# Reading a nanobody interface with ferredoxin

The target is ferredoxin from Pseudomonadota: MYVILTTKPDEFHTVMEDGVTSVESYDYIFYGRKRANFTIAQIDGAERITIVEDTPPNIVNKVPSKLFESFGTLEEARAELDTLTHYGSMDIELRLV

The starting nanobody, numbered sequentially along its chain, is: EVQLVESGGGVVQPGRSLRLSCAASGFTIRNAPMHWVRQAPGKGLEWIGNIFKSGSTDYNPSLKSLVTISRDDSTNTLYLQMNSLRAEDTAIYYCAKGAGGYYGRAFAVHADYWGKGTLVTVSS

Folding the sequences together gives this model.
């Protein structure tokens, strides 16, 4: 069971705390600029995922982990990320990091 | 219900300037990233640029010297200023609301709501 965790520069980031294991991370590059990071992770007992807003007042959100869509395999999670490149002729790259 | 209505399109001569408007309803425009995108006849979508919630802007590098995005929070309206128009700028111009939220399916940086578009024809 894999989930996809998101960080958007200058908007918010997802904190990798105990009970969350990062498996693969991708930078989403849009017209040469990093607009997001997507991390495929396994939830190993974490009941909530911590998301911190990066603009004042820097609100901390504790989101129930069950609200995240889960994938049975790593390949399914990868396929979901790949759909993000289907915006026609737009300059989009997923870059493994 | 979220709605975006573009206006200001029409026929314009090369070298002229044009300002497009996008009236937003169903949400407060300053609370979402907003984008301009265009589609020339027979071509794919081309991203023009965006304005972030903070008011900072970012542009397609090939267009950045020709365009300016702004917004007026008091009228809930997004603007696109285009200068030195060329025949290749003939397209349908769309405004789009950026996607929000932290969870669910993988969130793209792309828009979740689009306007119907306004046609700009650059013709002598």
């Amino acid at each position: 069971m894999y989930v996809i965790l998101t960080t958007k520069p200058d908007e918010f980031h997802t904190v990798m705390e105990d009970g969350v294991t990062s498996v693969e991370s991708y930078d989403y590059i849009f017209y040469g600029r990093k607009r997001a990071n997507f991390t495929i992770a396994q939830i190993d007992g974490a009941e909530r995922i911590t998301i911190v807003e990066d603009t004042p007042p820097n609100i901390v959100n504790k989101v129930p982990s069950k609200l995240f869509e889960s994938f049975g395999t790593l390949e399914e999670a990868r396929a979901e990320l790949d759909t993000l490149t289907h915006y026609g002729s737009m300059d989009i790259e997923l870059r493994l990091v | 219900e979220v709605q975006l209505v573009e206006s200001g399109g029409g026929v314009v001569q090369p070298g002229r300037s044009l300002r497009l408007s996008c009236a937003a309803s169903g949400f407060t425009i300053r609370n979402a990233p907003m984008h301009w995108v265009r589609q020339a006849p027979g071509k794919g979508l081309e991203w023009i640029g965006n304005i972030f919630k903070s008011g900072s802007t970012d542009y397609n590098p090939s267009l950045k010297s020709l365009v300016t995005i702004s917004r007026d929070d008091s009228t809930n309206t997004l603007y696109l200023q285009m200068n030195s128009l060329r025949a290749e700028d003939t397209a349908i111009y769309y405004c789009a609301k950026g996607a929000g939220g932290y969870y669910g399916r993988a969130f793209a940086v792309h828009a979740d709501y689009w306007g119907k578009g306004t046609l700009v024809t650059v013709s002598s």

Every structure and outcome here is computed rather than measured, with each effect judged by comparing how predicted interfaces score.

## The CDR3 loop and nearby CDR1

What does V109I, one extra carbon in the binder's CDR3, do? It ranks about level with the starting design, our baseline. The start has no reliably predicted position on the target, while in the variant I109 rests against target F30. That hydrophobic contact brings no clear advantage. Only a variant that ranks higher replaces the baseline, so valine stays.

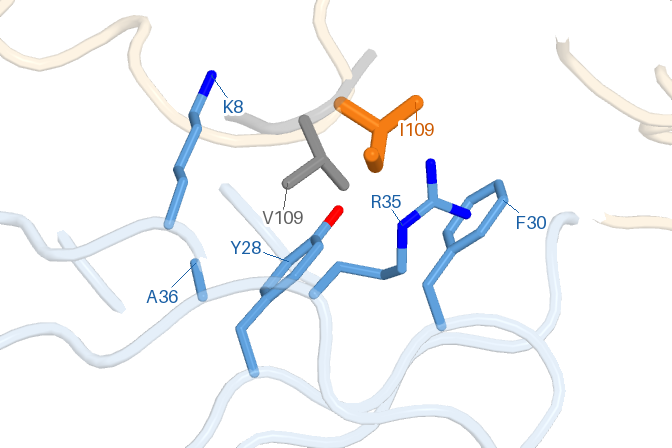
V109I near target K8, Y28, F30 and R35, with the old side chain gray, the new one orange and target residues blue. In every panel, a dashed line is a polar contact in that particular model; a bond that most other predictions lack is treated as absent in the text.

How does the binder fare with A99V, Y102S, A106S and H110G together? The variant underperforms in silico and is set aside. These mutations remove two rings from CDR3 and enlarge two alanines, but neither version docks convincingly, so contacts cannot explain the decline.

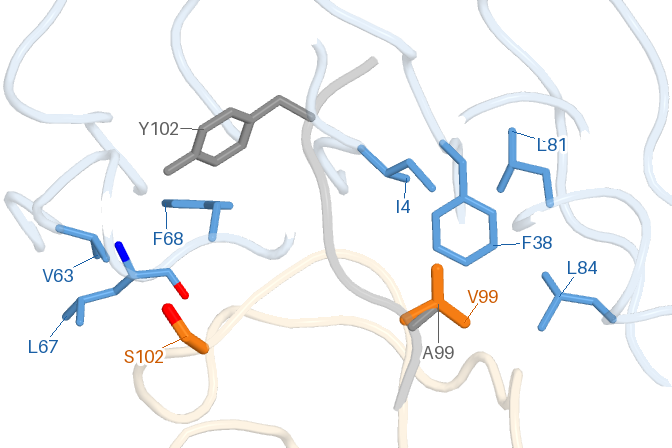
Y102S and A99V, with the old binder laid onto the new pose, near target F38, L67, F68 and L84.

Does R105K, which exchanges one positive CDR3 side chain for another, make a difference? Predicted affinity is essentially unchanged. The binder's placement remains uncertain with either residue, and the baseline keeps arginine.

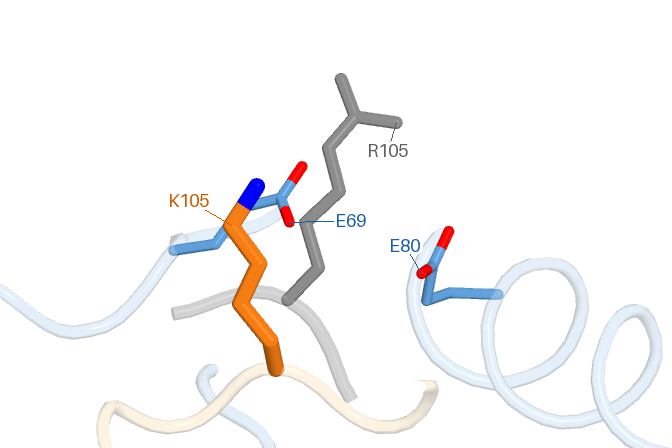
R105K shown with target E69 and E80.

What happens when P33N in CDR1 joins F107S, H110K and A111M in CDR3? The combination is predicted to strengthen binding and becomes the baseline. The binder now takes a defined position, with its N33 hydrogen bonding to target E11. Binder S107 and M111 make backbone hydrogen bonds with target K8 and Y87, respectively, while binder K110 only grazes that tyrosine. The new polar contacts may help seat the loops, but no single mutation can take the credit.

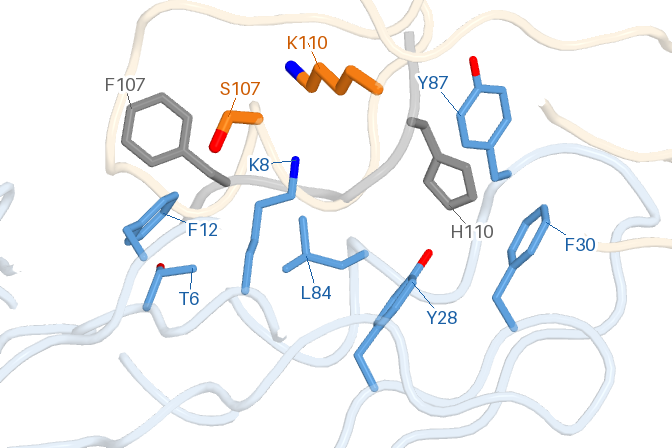
H110K and F107S among target T6, K8, Y28, L84 and Y87.

## CDR3 against the target's strands

What follows from Y102G and V109L in the binder? The pair ranks lower than the baseline. Binder Y102 has no consistent partner at this stage, whereas V109 nestles against target Y28, F38 and L84. After the change, no dependable pose remains. Leucine may fit that hydrophobic patch poorly, or glycine may loosen the loop.

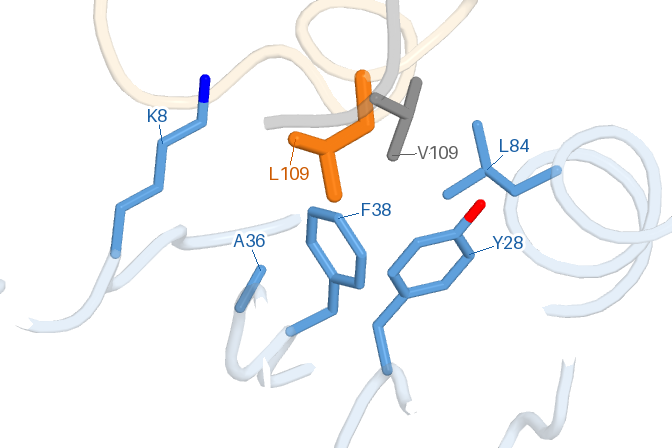
V109L beside target Y28, F38 and L84.

And if the binder instead takes Y102F and R105N? The ranking hardly moves, and neither is kept. Binder F102 gains contact with target F12, I51, N61 and V63. Meanwhile, N105 only brushes the target, giving up arginine's packing, its backbone hydrogen bond to target T6 and its salt bridges to target E69 and E80. Binder Y103 also loses its hydrogen bond to target E53. The gains and losses may cancel.

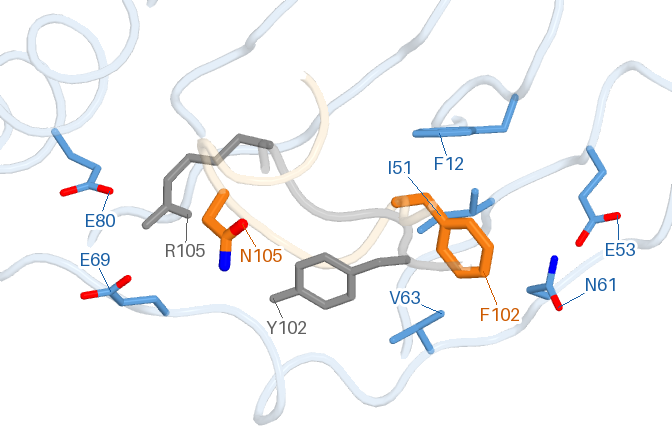
R105N and Y102F with target F12, I51, N61, V63, E69 and E80.

How do Y103G, R105F, S107F and A108H affect CDR3? Together they are expected to reduce affinity. In the baseline, binder Y103 lies against target F12 and I51 and hydrogen bonds to target E53 and N61, while the small binder A108 fits against target K8 and F38. The variant removes that tyrosine ring and the charge at 105, adds rings elsewhere, and cannot be placed reliably. Lost contacts and crowding are both plausible causes.

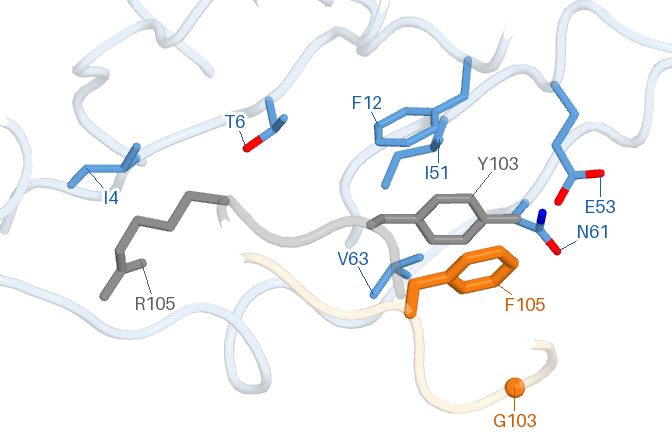
R105F and Y103G, with the variant laid onto the earlier design's pose, near target T6, F12, I51, E53 and N61.

## CDR2 and its neighboring loops at the charged surface

What is the effect of D58N in CDR2 with G104P in CDR3? This variant is far inferior by the score. Binder D58 forms salt bridges with target R33 and R35, which neutral asparagine cannot reproduce. Binder G104 scarcely meets target T6, but proline would restrict the loop's backbone. Either change could explain why the predicted placement becomes uncertain.

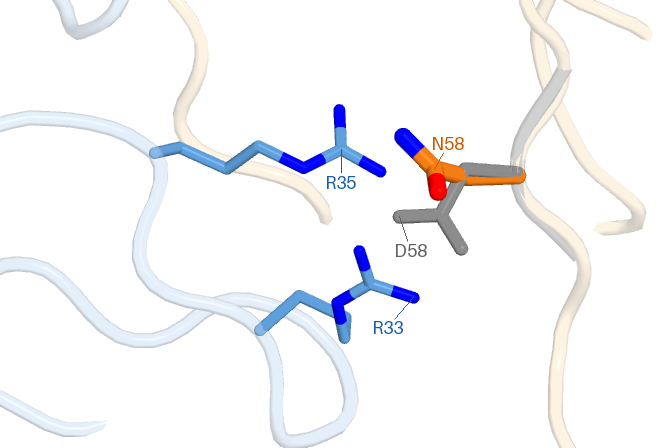
D58N near target R33 and R35, with the variant laid onto the earlier design's pose.

Where do N50Y in CDR2 and V109L in CDR3 leave the binder? It ranks far lower. The baseline's N50 hydrogen bonds to target R35, and its V109 sits against target Y28, F38 and L84. The variant enlarges both side chains and has no well-defined pose. Poor steric fit is a reasonable inference, though the trial does not separate the two sites.

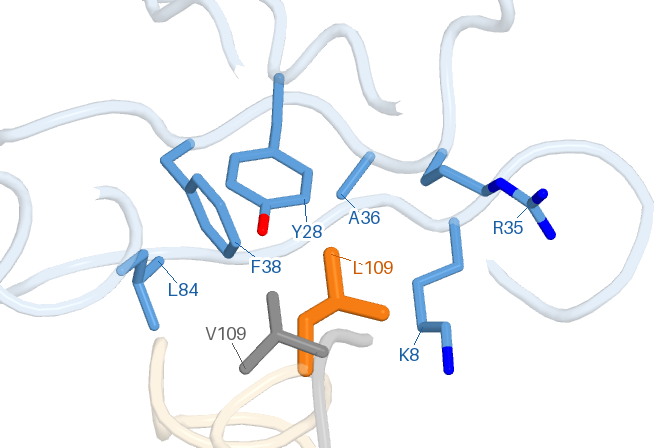
V109L with target Y28, R35, F38 and L84.

What about N33S in CDR1 with G98E at the base of CDR3? The pair outperforms the baseline in silico and is carried forward. The contacts do not explain why: binder position 33 loses its hydrogen bond to target E11, binder Y103 no longer packs against target E53, and neither new residue touches the target consistently. An effect on loop shape or overall charge is possible.

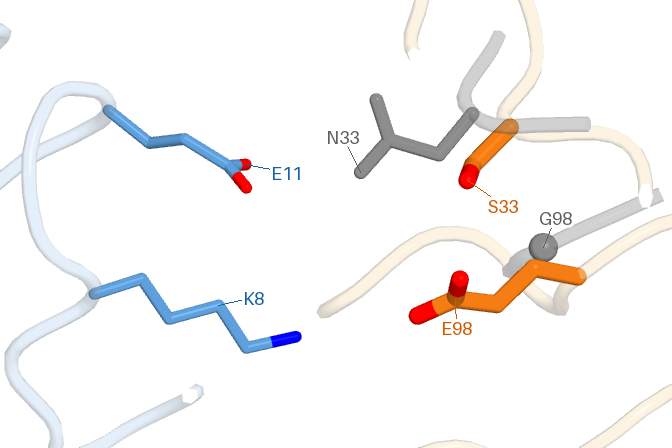
N33S and G98E near target K8 and E11.

Does lengthening the binder's amide side chain with N50Q matter? Binding is predicted to stay about the same. Glutamine hydrogen bonds to target R35 just as asparagine does, suggesting that this contact tolerates a little extra length. The baseline retains N50.

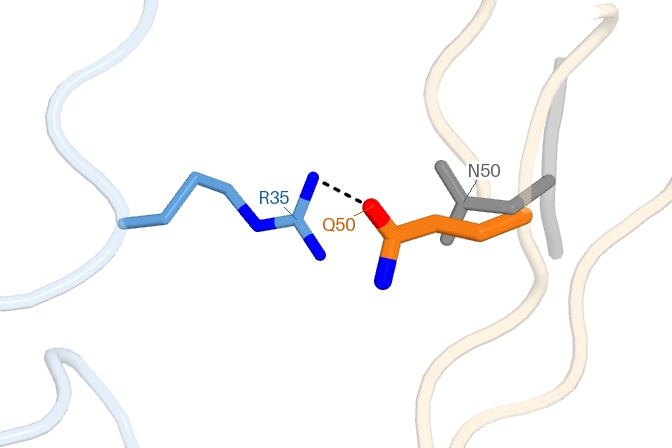
N50Q beside target R35.

How do N50E and F52W in CDR2 combine with A106S and S107R in CDR3? They are predicted to weaken binding. The binder shifts, and its E50 and E98 form salt bridges with target R35 while its D58 loses that pairing. Binder W52 spreads over target P9, D10 and R35, and R107 takes over from A106 against target F38. The acids may be competing for one arginine, and new contacts evidently need not add up to a better score.

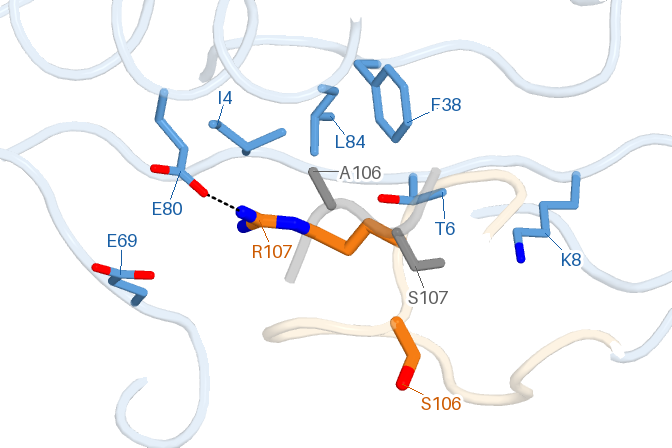
S107R and A106S among target K8, F38, E69, E80 and L84.

## CDR3 and the target's aromatic residues

What does K110H do on its own in CDR3? It is expected to enhance affinity greatly, and it joins the baseline. Where lysine only skims target Y87, histidine packs against it, plausibly because a flat ring suits the tyrosine better than a flexible charged chain. The effect also travels along the loop: binder Y102 gains hydrogen bonds to target E53 and N61, although binder A106 leaves target F38. This mutation earns the credit alone, though part of its benefit may be indirect.

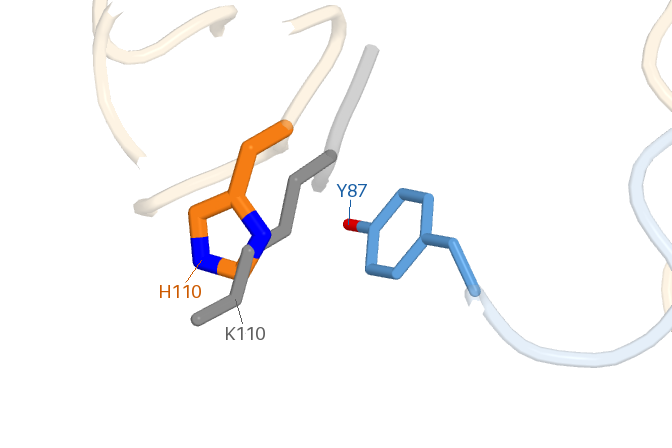
K110H next to target Y87.

How does the binder respond to E98M and Y102R? It underperforms by a wide margin in silico. Methionine gives up the salt bridge that binder E98 now makes with target K8. Arginine barely reaches target T6, abandoning tyrosine's packing against target F12 and I51 and its hydrogen bonds to target E53 and N61. The pose shifts, and binder Y103 moves into the vacated site at the cost of its contact with target L67, apparently too little compensation.

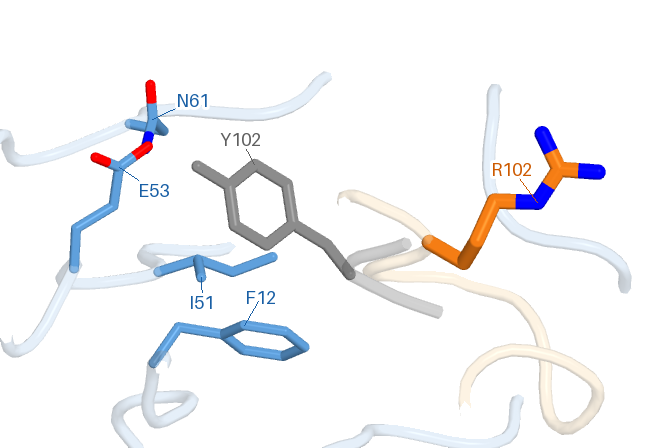
Y102R with target F12, I51, E53 and N61.

What comes of N50D and D58E in CDR2 alongside Y103T and R105N in CDR3? Predicted affinity falls sharply. Both binder acids pair with target R35, and binder T103 still meets target L67 and F68. However, the pose shifts, binder position 105 trades target T83 and L84 for I4, T6, E69 and F71, and binder S107 loses its hold on target T6. Binder E98 also approaches the like-charged target E11. These changes may outweigh the gains, which include a salt bridge from binder K53 to that glutamate.

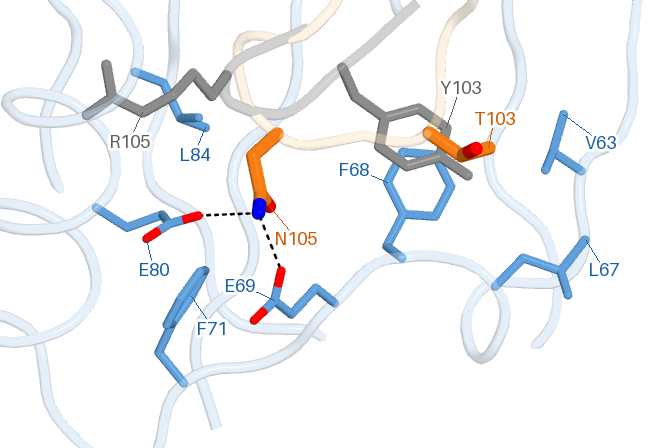
R105N and Y103T, with the old binder laid onto the new pose, near target L67, F68, E69, F71 and L84.

Suppose CDR3 takes E98R, Y102H, A108L and H110L: how does it compare? It ranks far below the baseline. Arginine puts a positive charge where binder E98 pairs with target K8, and leucine adds bulk where binder A108 fits against target Y28 and L84. The binder's ring contacts at 102 and 110 are also at stake. With no trustworthy pose for the variant, the blame cannot be divided.

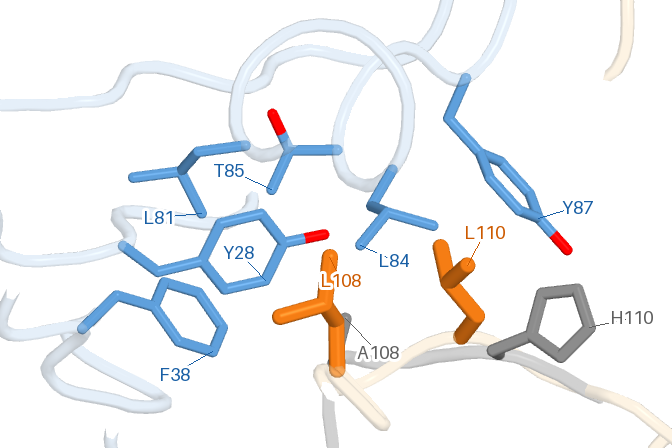
A108L and H110L near target Y28, F38, L84 and Y87.

## The middle of CDR3 beside target T6 and L84

What do F52Y in CDR2 and Y103F, R105W and V109L in CDR3 produce? The set is predicted to weaken binding substantially. Binder W105 packs against target I4, F38, E80 and L84, but Y52 hardly engages target R35. Binder L109 loses valine's backbone hydrogen bond to target Y28 and its packing against target Y28, F30 and R35. Binder S107 also loses its bonds to target T6 and K8. The larger side chains may displace the loop from the target's strands.

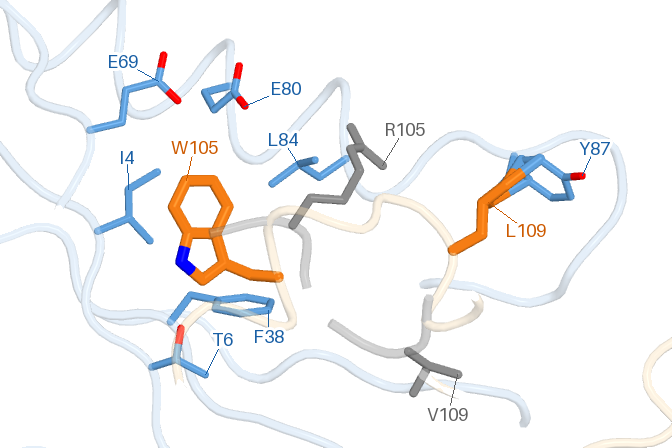
R105W and V109L among target I4, T6, F38, E80 and L84.

What does S107I alone change in the binder? The result is inferior by the score, so serine stays. Serine hydrogen bonds to target T6 and makes a backbone hydrogen bond with target K8, whereas isoleucine only glances off target K8, F38 and L84. Binder A106 and A108 pick up contacts, but binder Y102 loses its hydrogen bond to target E53. A small polar residue seems better suited to keeping this stretch aligned.

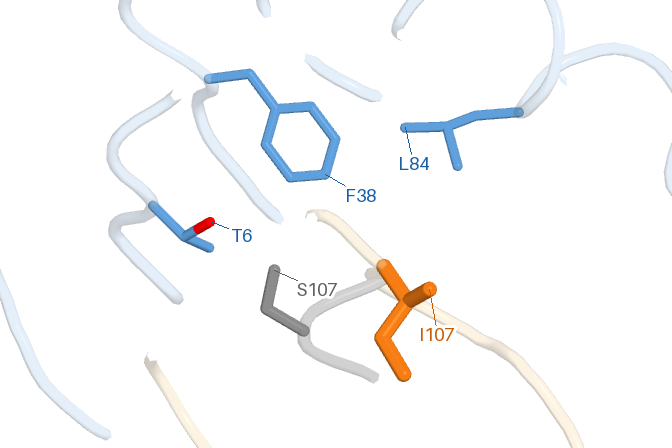
S107I beside target T6, F38 and L84.

## The whole interface

The best design carries P33S, G98E, F107S and A111M, with histidine at 110 as in the start. It ranks far higher than the starting nanobody, and its interface is predicted with confidence.

Its sequence is: EVQLVESGGGVVQPGRSLRLSCAASGFTIRNASMHWVRQAPGKGLEWIGNIFKSGSTDYNPSLKSLVTISRDDSTNTLYLQMNSLRAEDTAIYYCAKEAGGYYGRASAVHMDYWGKGTLVTVSS

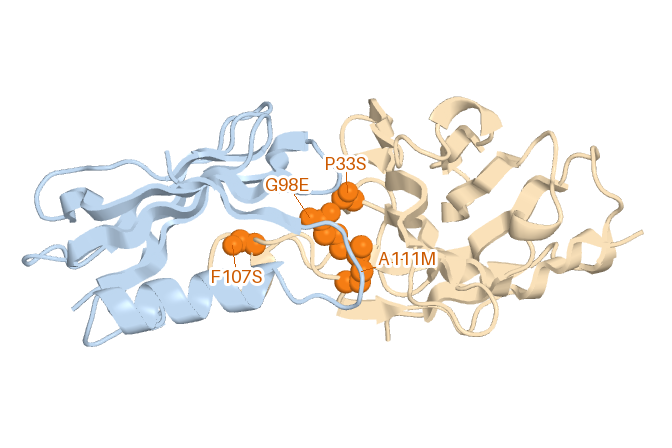
The final complex, with the target pale blue, the binder pale orange and side chains that differ from the start as orange spheres.

The predictions favor a CDR3 that combines well-placed rings with compact residues. The clearest evidence, from single mutations, supports histidine at binder 110 against target Y87 and serine at binder 107 beside target T6 and K8. Contacts and combined mutations further suggest tyrosine at binder 102, offering a ring to target F12 and I51 and hydrogen bonds to target E53 and N61. Binder Y103 covers target L67 and F68, R105 meets target T83 and L84, and the small hydrophobic A108 and V109 fit around target Y28.

Around this loop, the modelled interface pairs acids with the target's positive residues: binder D58 with target R33 and R35, and binder E98 with target K8. Either amide serves at binder 50, while the binder's framework V37 and W47 rest against target M90.

The predictions disfavor lysine at binder 110 and isoleucine at 107. Less certainly, because these mutations come in groups, they argue against leucine at binder 109, bulk at 108 and removing the acids at 58 or 98. They tend to favor keeping CDR3 seated along the target over adding a contact that displaces its neighbors.